The target is a coil-containing protein from the Methanobacteriaceae, a family of archaea.

Target sequence: MQKVLVSARCKPQSRVIIKNSNYSYGDAIDYFASKISSETTRLLVEIELLKDEIGELEDVLKKTQRKIEEKREYLKFLESRYSADFEVDEKILESIRSIRSIAEVFDCDPMEINEFTGNDTIGFHAMKCGITKLELEELLRMNI

Its binding site spans helices and loops, mixing hydrophobic side chains with polar and acidic ones. Facing it is a 79-residue minibinder with three helices.

Starting binder: DDEFEEDDENLSEEEKKEKARKLYIKIAEVLNEGQKAGKSTEEILKEAMKYAKKLMSYKPSKEERKEAAKEYMEEAEAQ

Predicted complex (target, then binder):
């Protein structure tokens, strides 16, 4: 039986799977054509393909929601720092002063202190204060 | 026995560099061991300043100070 040339784009992983099999790309096309040759089996294929597409869209939605939540948390942190009523706990102020004093001994920028102490000094103080390392870094940058 | 007791005027330039390197490693050790032991920052800095004062005649570069911190970190991880 005479075969025809077909060209198309596909997912890289589909190409790898077929290439590593005992089947040709033509076998894959002929098999799919047989599955859509009747109204009943075509409908089943369409249902399966739509389910896969919905699943992919749901994954994108979940990842996007996670990114939005991360941005909202950071925005909330920045807004609290901008407020004229912002108050820094005395324990946090003590840690900031401690980091600055340690940086003087090491003759370095307080923001770079971890590179000079050989440990996560900022992280140690953040945990002691009950805040994130990012939050303490932002406060350390301020002249408070 | 304190290996940092010798006066700097009796040291070659290479000996001063090595002393400074060891001093920064010692300061890092005092800081990190004091934090593990729950010492206040005031207590830690009081002890650390004993060693920091011995850097009078040689001021290590930023890169030399970072290398000392890296050596301390590698030593601590080996334990």
């Amino acid at each position: 039986m005479q075969k025809v040339l077909v060209s198309a784009r596909c997912k890289p992983q589909s190409r790898v799977i077929i290439k590593n099999s005992n089947y040709s790309y033509g076998d894959a096309i002929d098999y799919f054509a047989s599955k859509i040759s009747s109204e009943t089996t075509r409908l089943l294929v369409e249902i399966e393909l739509l389910k896969d597409e919905i699943g992919e869209l749901e994954d994108v939605l979940k990842k996007t929601q996670r990114k939005i939540e991360e941005k909202r948390e950071y925005l909330k942190f920045l807004e609290s720092r901008y407020s004229a009523d912002f108050e820094v706990d005395e324990k946090i102020l003590e840690s900031i002063r401690s980091i600055r004093s340690i940086a003087e001994v090491f003759d370095c920028d307080p923001m770079e202190i971890n590179e000079f102490t050989g440990n996560d000094t900022i992280g140690f103080h953040a945990m002691k204060c009950g805040i994130t390392k990012l939050e303490l870094e932002e406060l350390l940058r301020m002249n408070i | 026995d304190d290996e940092f007791e010798e006066d700097d005027e009796n040291l070659s330039e290479e000996e001063k560099k090595e002393k400074a390197r060891k001093l920064y490693i010692k300061i890092a050790e005092v800081l990190n061991e004091g934090q593990k032991a729950g010492k206040s920052t005031e207590e830690i800095l009081k002890e650390a300043m004993k060693y920091a004062k011995k850097l009078m005649s040689y001021k290590p570069s930023k890169e030399e100070r970072k290398e000392a911190a890296k050596e301390y970190m590698e030593e601590a991880e080996a334990q």

All structures and binding effects here are computed predictions, not measurements. Each candidate makes swaps in the baseline, the best binder so far. Residues numbered above 79 belong to the target, and all others mentioned belong to the binder.

## Candidate 1: positions 31 and 66

What happens with Leu31 to Ser and Lys66 to Met?

Prediction: Binding is about unchanged, so the baseline stays. In helix 1, Leu31 rests against target Ile102, Phe106 and Thr117, whereas serine reaches only Phe106. In helix 3, methionine touches Glu115 and Phe116 but gives up lysine's salt bridge to Glu115. Binder Asn32 loses its hydrogen bond to Asn119, while Tyr72 gains contact with Gly118, perhaps compensating.

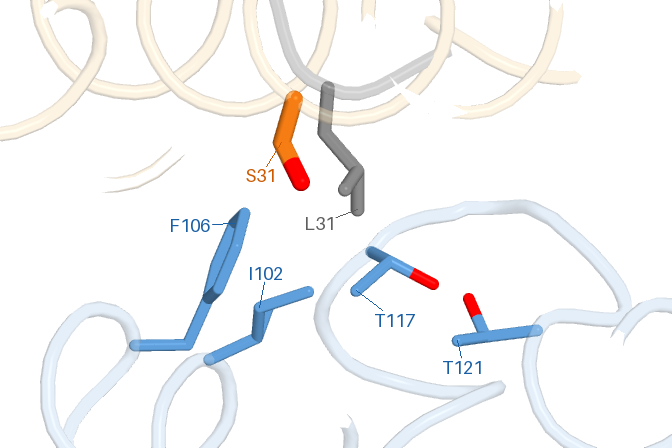
Leu31 to Ser, old side chain gray and new orange, with target Ile102, Phe106, Thr117 and Thr121 in blue. These views use one predicted model apiece and draw its polar contacts as dashes; the text goes by what most predictions agree on, which may be fewer bonds.

## Candidate 2: positions 24 and 66

How does Tyr24 to Met fare alongside Lys66 to Val?

Prediction: Binding weakens greatly. In the baseline, Tyr24 on helix 1 meets target Phe106, and Lys66 pairs with Glu115. The candidate cannot be placed reliably on the target; losing the ring, the charge or both may be responsible.

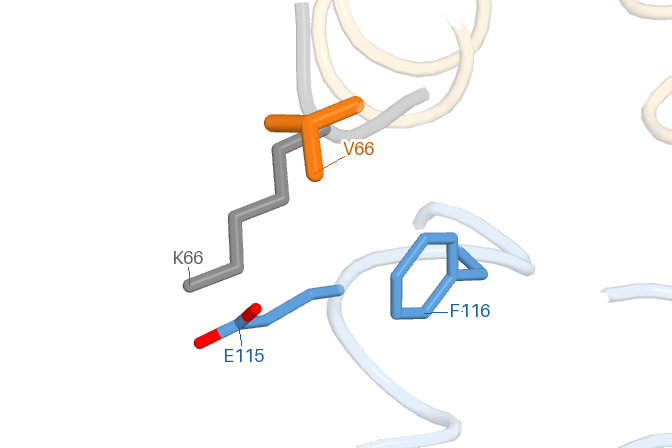
Lys66 to Val beside target Glu115 and Phe116.

## Candidate 3: position 35

What does Gln35 to Tyr do?

Prediction: This swap weakens binding sharply. Gln35, in helix 1, lies against target Phe124. Tyrosine could in principle stack on that ring, but no dependable complex emerges, so its rigid bulk may fit poorly.

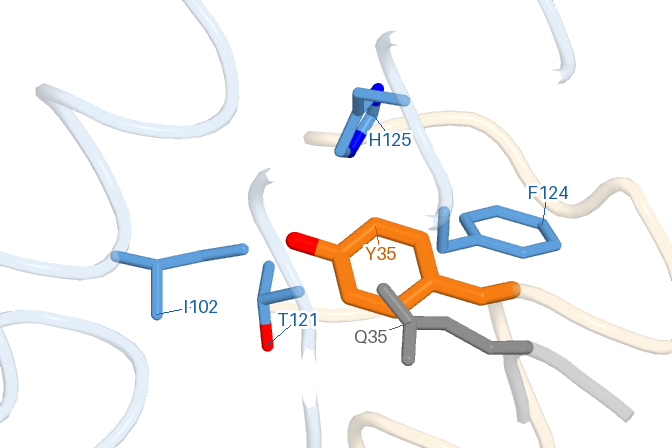
Gln35 to Tyr with target Ile102, Thr121, Phe124 and His125.

## Candidate 4: positions 65 and 72

What about Arg65 to Tyr with Tyr72 to Phe?

Prediction: Together they weaken binding severely. Arg65, in helix 3, hydrogen-bonds to the backbone of target Phe106 and Asp107 and leans on Phe116, while Tyr72 only grazes Thr117 and Gly118. The new arrangement is uncertain, and neither swap can be blamed separately.

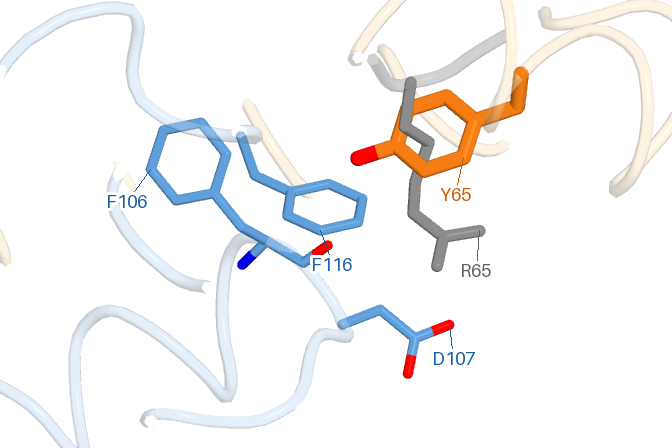
Arg65 to Tyr, overlaid on the baseline pose, near target Phe106, Asp107 and Phe116.

## Candidate 5: position 65

How does Arg65 to His compare with the baseline?

Prediction: Binding is far weaker. No trustworthy pose results, but histidine is shorter and usually neutral, so it probably cannot reproduce arginine's bonds to the target backbone.

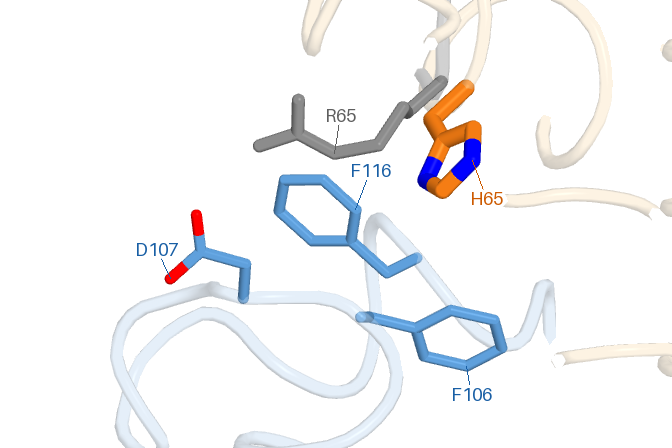
Arg65 to His beside target Phe106, Asp107 and Phe116.

## Candidate 6: position 73

What follows from Met73 to Phe?

Prediction: The swap greatly weakens binding. Met73, in helix 3, only brushes target Gly118, and the candidate has no clear placement, so contacts explain little. A bulky ring may be hard to accommodate beside this loop.

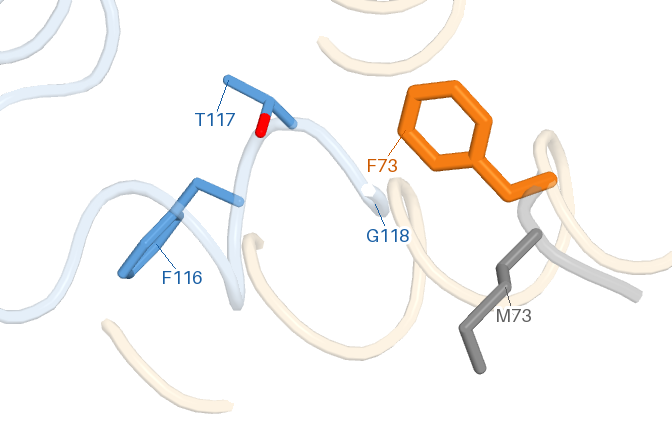
Met73 to Phe near target Phe116, Thr117 and Gly118.

## Candidate 7: position 31

What is the effect of Leu31 to Ala?

Prediction: Binding weakens. Alanine has less surface to offer target Ile102, Phe106 and Thr117, and the pose becomes uncertain. Yet serine was tolerated here alongside Met66, so size alone is an incomplete explanation.

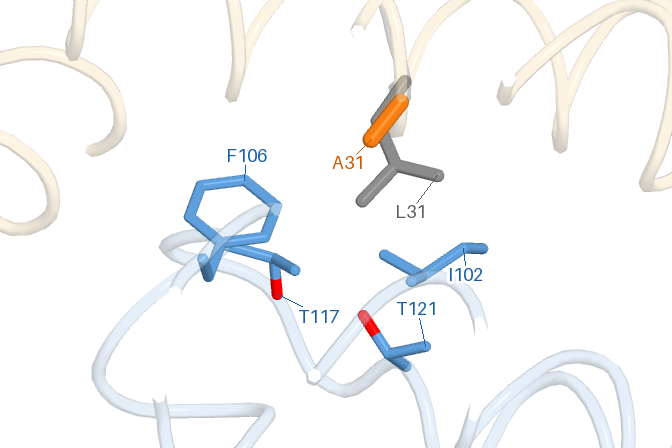
Leu31 to Ala with target Ile102, Phe106, Thr117 and Thr121.

## Candidate 8: position 35

How does the interface respond to Gln35 to Asp?

Prediction: Binding weakens drastically. The contacts are unresolved, but a short, charged aspartate is plausibly a poor substitute for neutral glutamine against target Phe124.

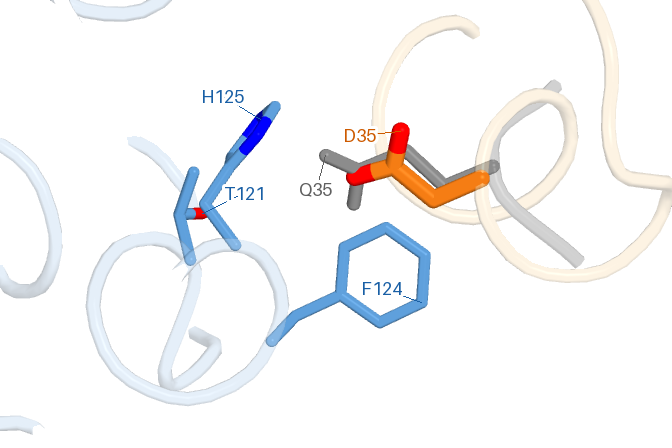
Gln35 to Asp beside target Thr121, Phe124 and His125.

## Candidate 9: position 35

And Gln35 to Glu?

Prediction: It weakens binding, though less than aspartate does. Again no reliable pose emerges. Glutamate keeps glutamine's length, suggesting that both reach and neutrality matter beside target Phe124.

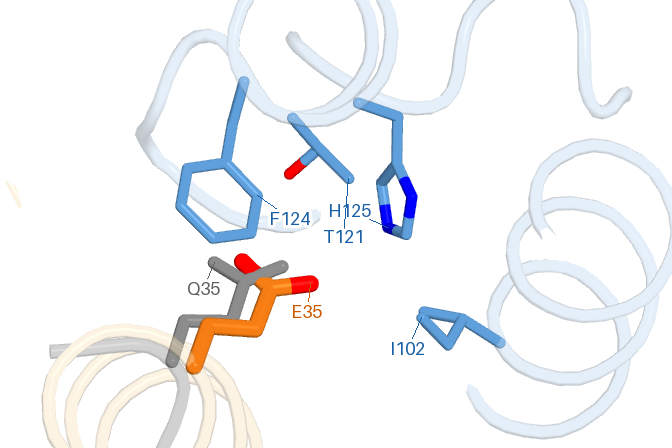
Gln35 to Glu with target Ile102, Thr121, Phe124 and His125.

## Candidate 10: positions 65 and 72

What comes of Arg65 to Gly plus Tyr72 to Ser?

Prediction: The pair weakens binding markedly, leaving the complex poorly defined. Glycine has no side chain to reach the target backbone and can destabilize a helix, though removing Tyr72's ring may also contribute.

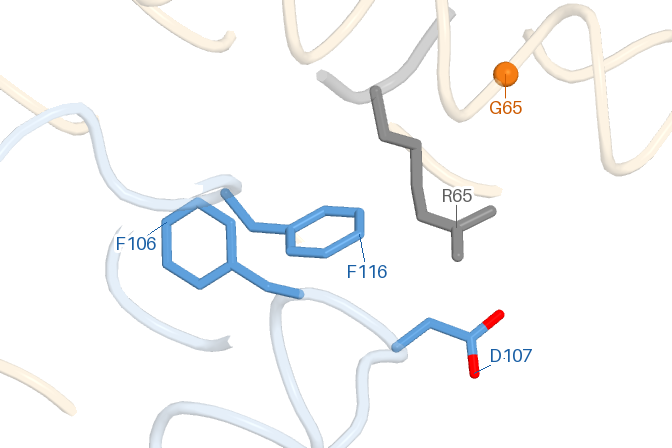
Arg65 to Gly, overlaid on the baseline pose, near target Phe106, Asp107 and Phe116.

## Candidate 11: positions 31 and 32

What if Leu31 to Ala comes with Asn32 to Ser?

Prediction: Binding weakens greatly, with no convincing pose. In the baseline, Asn32 hydrogen-bonds to target Asn119 and the Thr117 backbone. The loss exceeds that from Ala31 alone, suggesting that serine is too short to maintain those bonds.

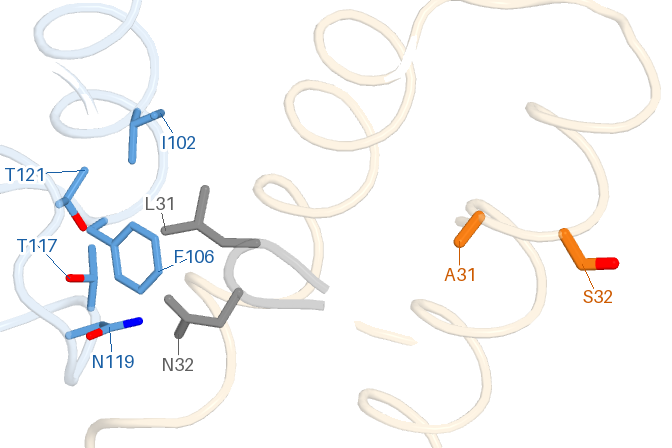
Leu31 to Ala and Asn32 to Ser, overlaid on the baseline pose, near target Ile102, Phe106, Thr117 and Asn119.

## Candidate 12: position 73

What does Met73 to Lys do?

Prediction: It strengthens binding greatly and becomes the new baseline. Where methionine skimmed target Gly118, lysine settles against it. A flexible chain with a charged tip may suit this loop edge better than methionine or phenylalanine. The site's acidity could also help, although no new salt bridge appears.

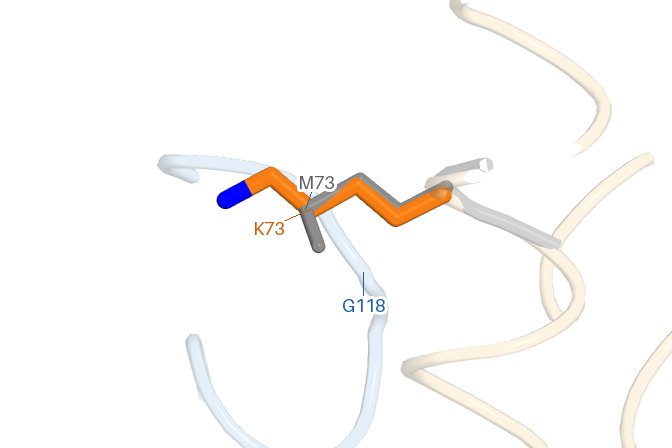
Met73 to Lys beside target Gly118.

## Candidate 13: positions 32 and 35

With Lys73 carried forward, how do Asn32 to Tyr and Gln35 to Tyr fare?

Prediction: Binding is much weaker. Large rings replace the amides that met target Thr117, Asn119 and Phe124. Crowding is plausible, but the modelled complex is too uncertain to show it.

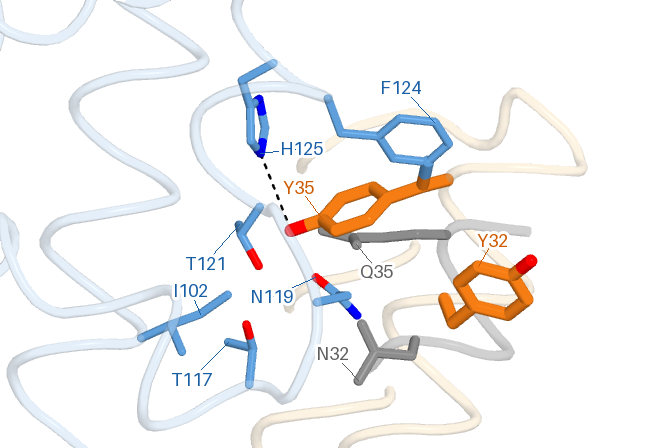
Asn32 to Tyr and Gln35 to Tyr near target Thr117, Asn119, Thr121 and Phe124.

## Candidate 14: positions 27 and 28

What about Ile27 to Val with Ala28 to Leu?

Prediction: These swaps weaken binding. Both helix 1 positions still touch target Phe106, and leucine also reaches Thr117. Gains elsewhere include a hydrogen bond from binder Tyr24 to the Phe116 backbone. However, Asn32 loses its bond to Thr117 and its packing against Asn119, which may outweigh them.

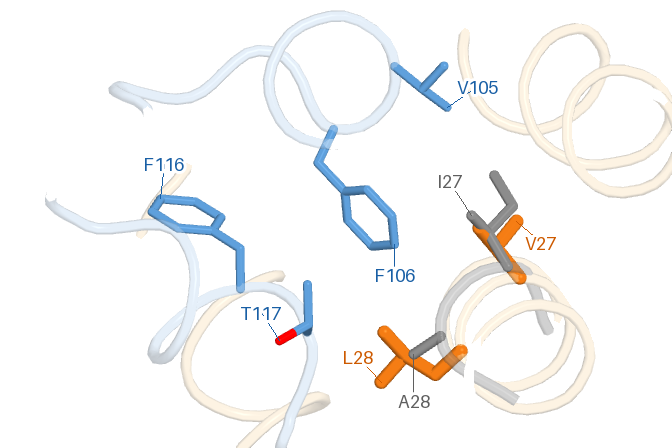
Ile27 to Val and Ala28 to Leu with target Val105, Phe106, Phe116 and Thr117.

## Candidate 15: position 35

Where does Gln35 to Ser lead?

Prediction: Binding weakens sharply, and the binder's placement is unclear. Serine is neutral and polar like glutamine, but probably too short to cover target Phe124.

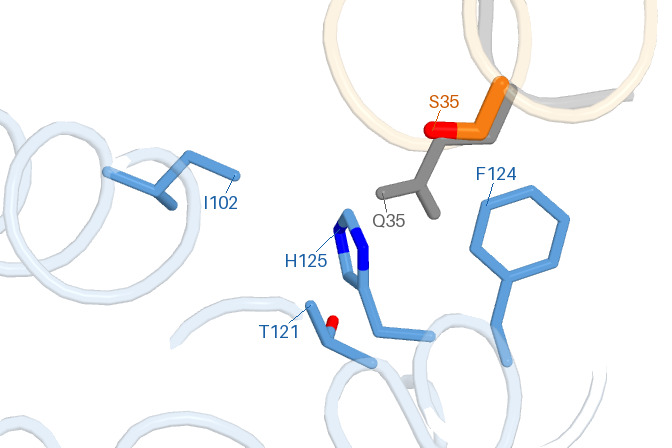
Gln35 to Ser near target Ile102, Thr121, Phe124 and His125.

## Candidate 16: position 35

How does Gln35 to Asp behave with Lys73 present?

Prediction: It again weakens binding severely, without a dependable pose. Lys73 apparently cannot make up for replacing glutamine against target Phe124.

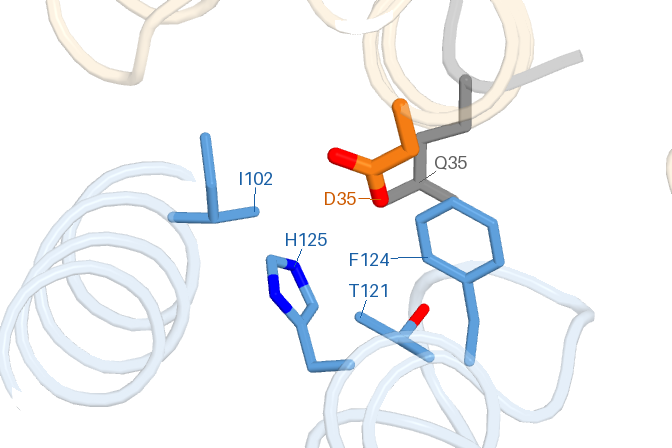
Gln35 to Asp with target Ile102, Thr121, Phe124 and His125.

## Candidate 17: position 28

What does Ala28 to Leu do alone?

Prediction: Binding weakens. Leucine keeps alanine's contact with target Phe106 and adds Thr117. As in candidate 14, binder Tyr24 bonds to the Phe116 backbone, while Arg65 stops packing against Asp107. The contacts give no clear cause, though extra bulk may shift how the binder sits.

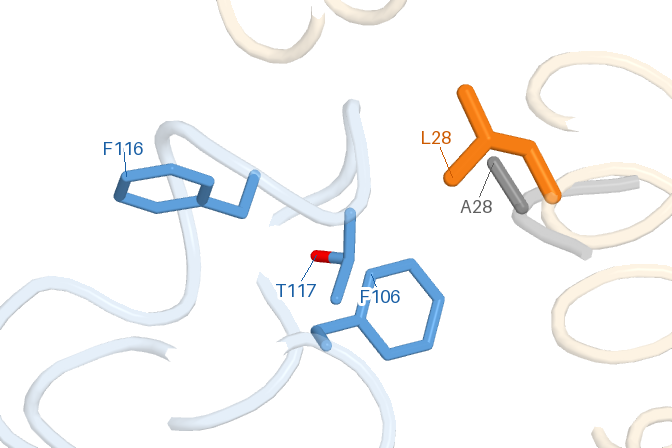
Ala28 to Leu beside target Phe106, Phe116 and Thr117.

## Candidate 18: positions 1 and 56

What happens with Asp1 to Ser and Met56 to Pro?

Prediction: The pair strengthens binding, and both swaps join the baseline. Neither loop position has lasting contact with the target, before or after. Binder Lys66 gains packing against Glu115 and Thr41 loses it against Ile102, which hardly explains the result. Proline might stiffen its loop, or removing aspartate might ease repulsion from the acidic site, but their effects cannot be separated.

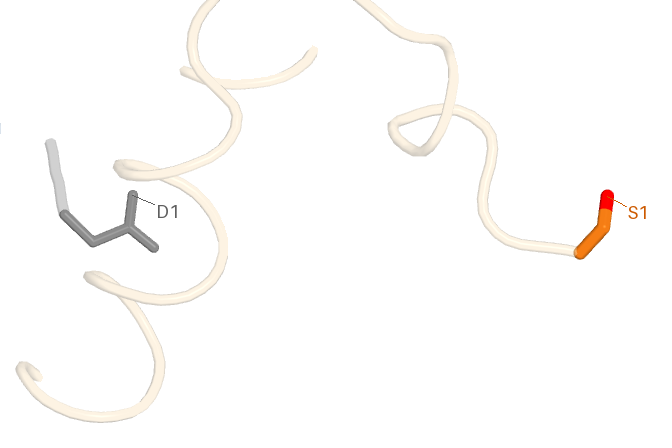
Asp1 to Ser, with the old binder overlaid on the new pose and no target residue close enough to draw.

## Candidate 19: positions 35 and 69

How does Gln35 to Tyr combine with Ala69 to Ser?

Prediction: Binding weakens greatly, so the baseline stays. Tyrosine keeps the contact with target Phe124 and adds Thr121. In helix 3, serine retains alanine's contact with Phe116 and hydrogen-bonds to the Glu115 and Phe116 backbone. Despite further gains elsewhere, binder Ala28 and Leu31 lose Phe106, and Thr41 loses its bond to Ser98, suggesting a costly shift in fit.

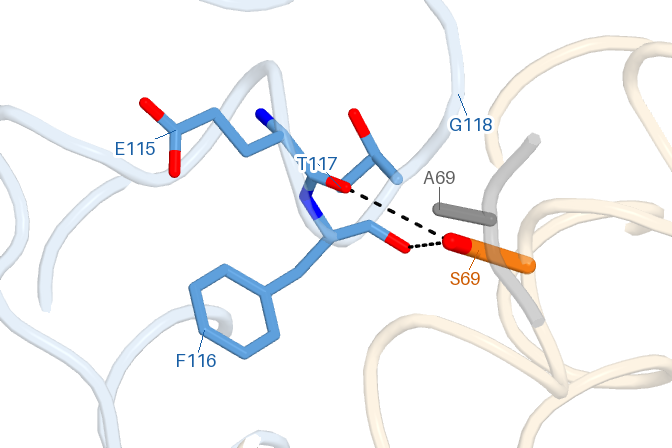
Ala69 to Ser with target Glu115, Phe116, Thr117 and Gly118.

## What this target wants

The best design is candidate 18, carrying Asp1 to Ser, Met56 to Pro and Met73 to Lys. Together, these swaps are predicted to strengthen binding greatly over the start, and the interface is modelled with confidence.

Final binder: SDEFEEDDENLSEEEKKEKARKLYIKIAEVLNEGQKAGKSTEEILKEAMKYAKKLPSYKPSKEERKEAAKEYKEEAEAQ

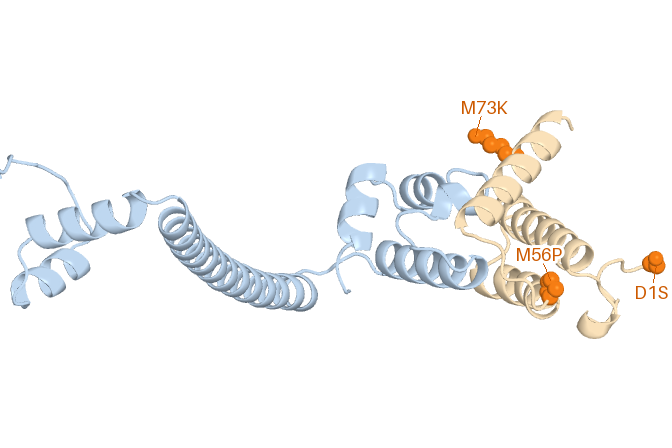
The final complex, with the target pale blue, the binder pale orange and side chains that differ from the start as orange spheres.

The predictions favor a binder that covers the target's aromatic rings and bonds to its loops. On helix 1, Tyr24, Ile27, Ala28 and Leu31 form a hydrophobic face against target Phe106, with small alanine preferred to leucine at 28. Neutral amides follow: Asn32 bonds to Thr117 and Asn119, and Gln35, against Phe124, outperforms every replacement tried. On helix 2, Thr41 meets target Ser98 and Leu45 meets Ser101 and Ile102, though neither position was varied.

On helix 3, the predictions favor long, positively charged side chains: Arg65 for the target backbone, Lys62 and Lys66 opposite Glu112 and Glu115, and lysine at 73 on the interface edge. Single swaps support positions 65 and 73, while the need for the salt bridges is less certain. Ala69 helps cover target Phe116.

The models argue against acidic, short or aromatic side chains at 35, replacing Arg65, and phenylalanine at 73. They also caution against adding contacts that disturb existing ones, since such candidates are repeatedly predicted to bind more weakly.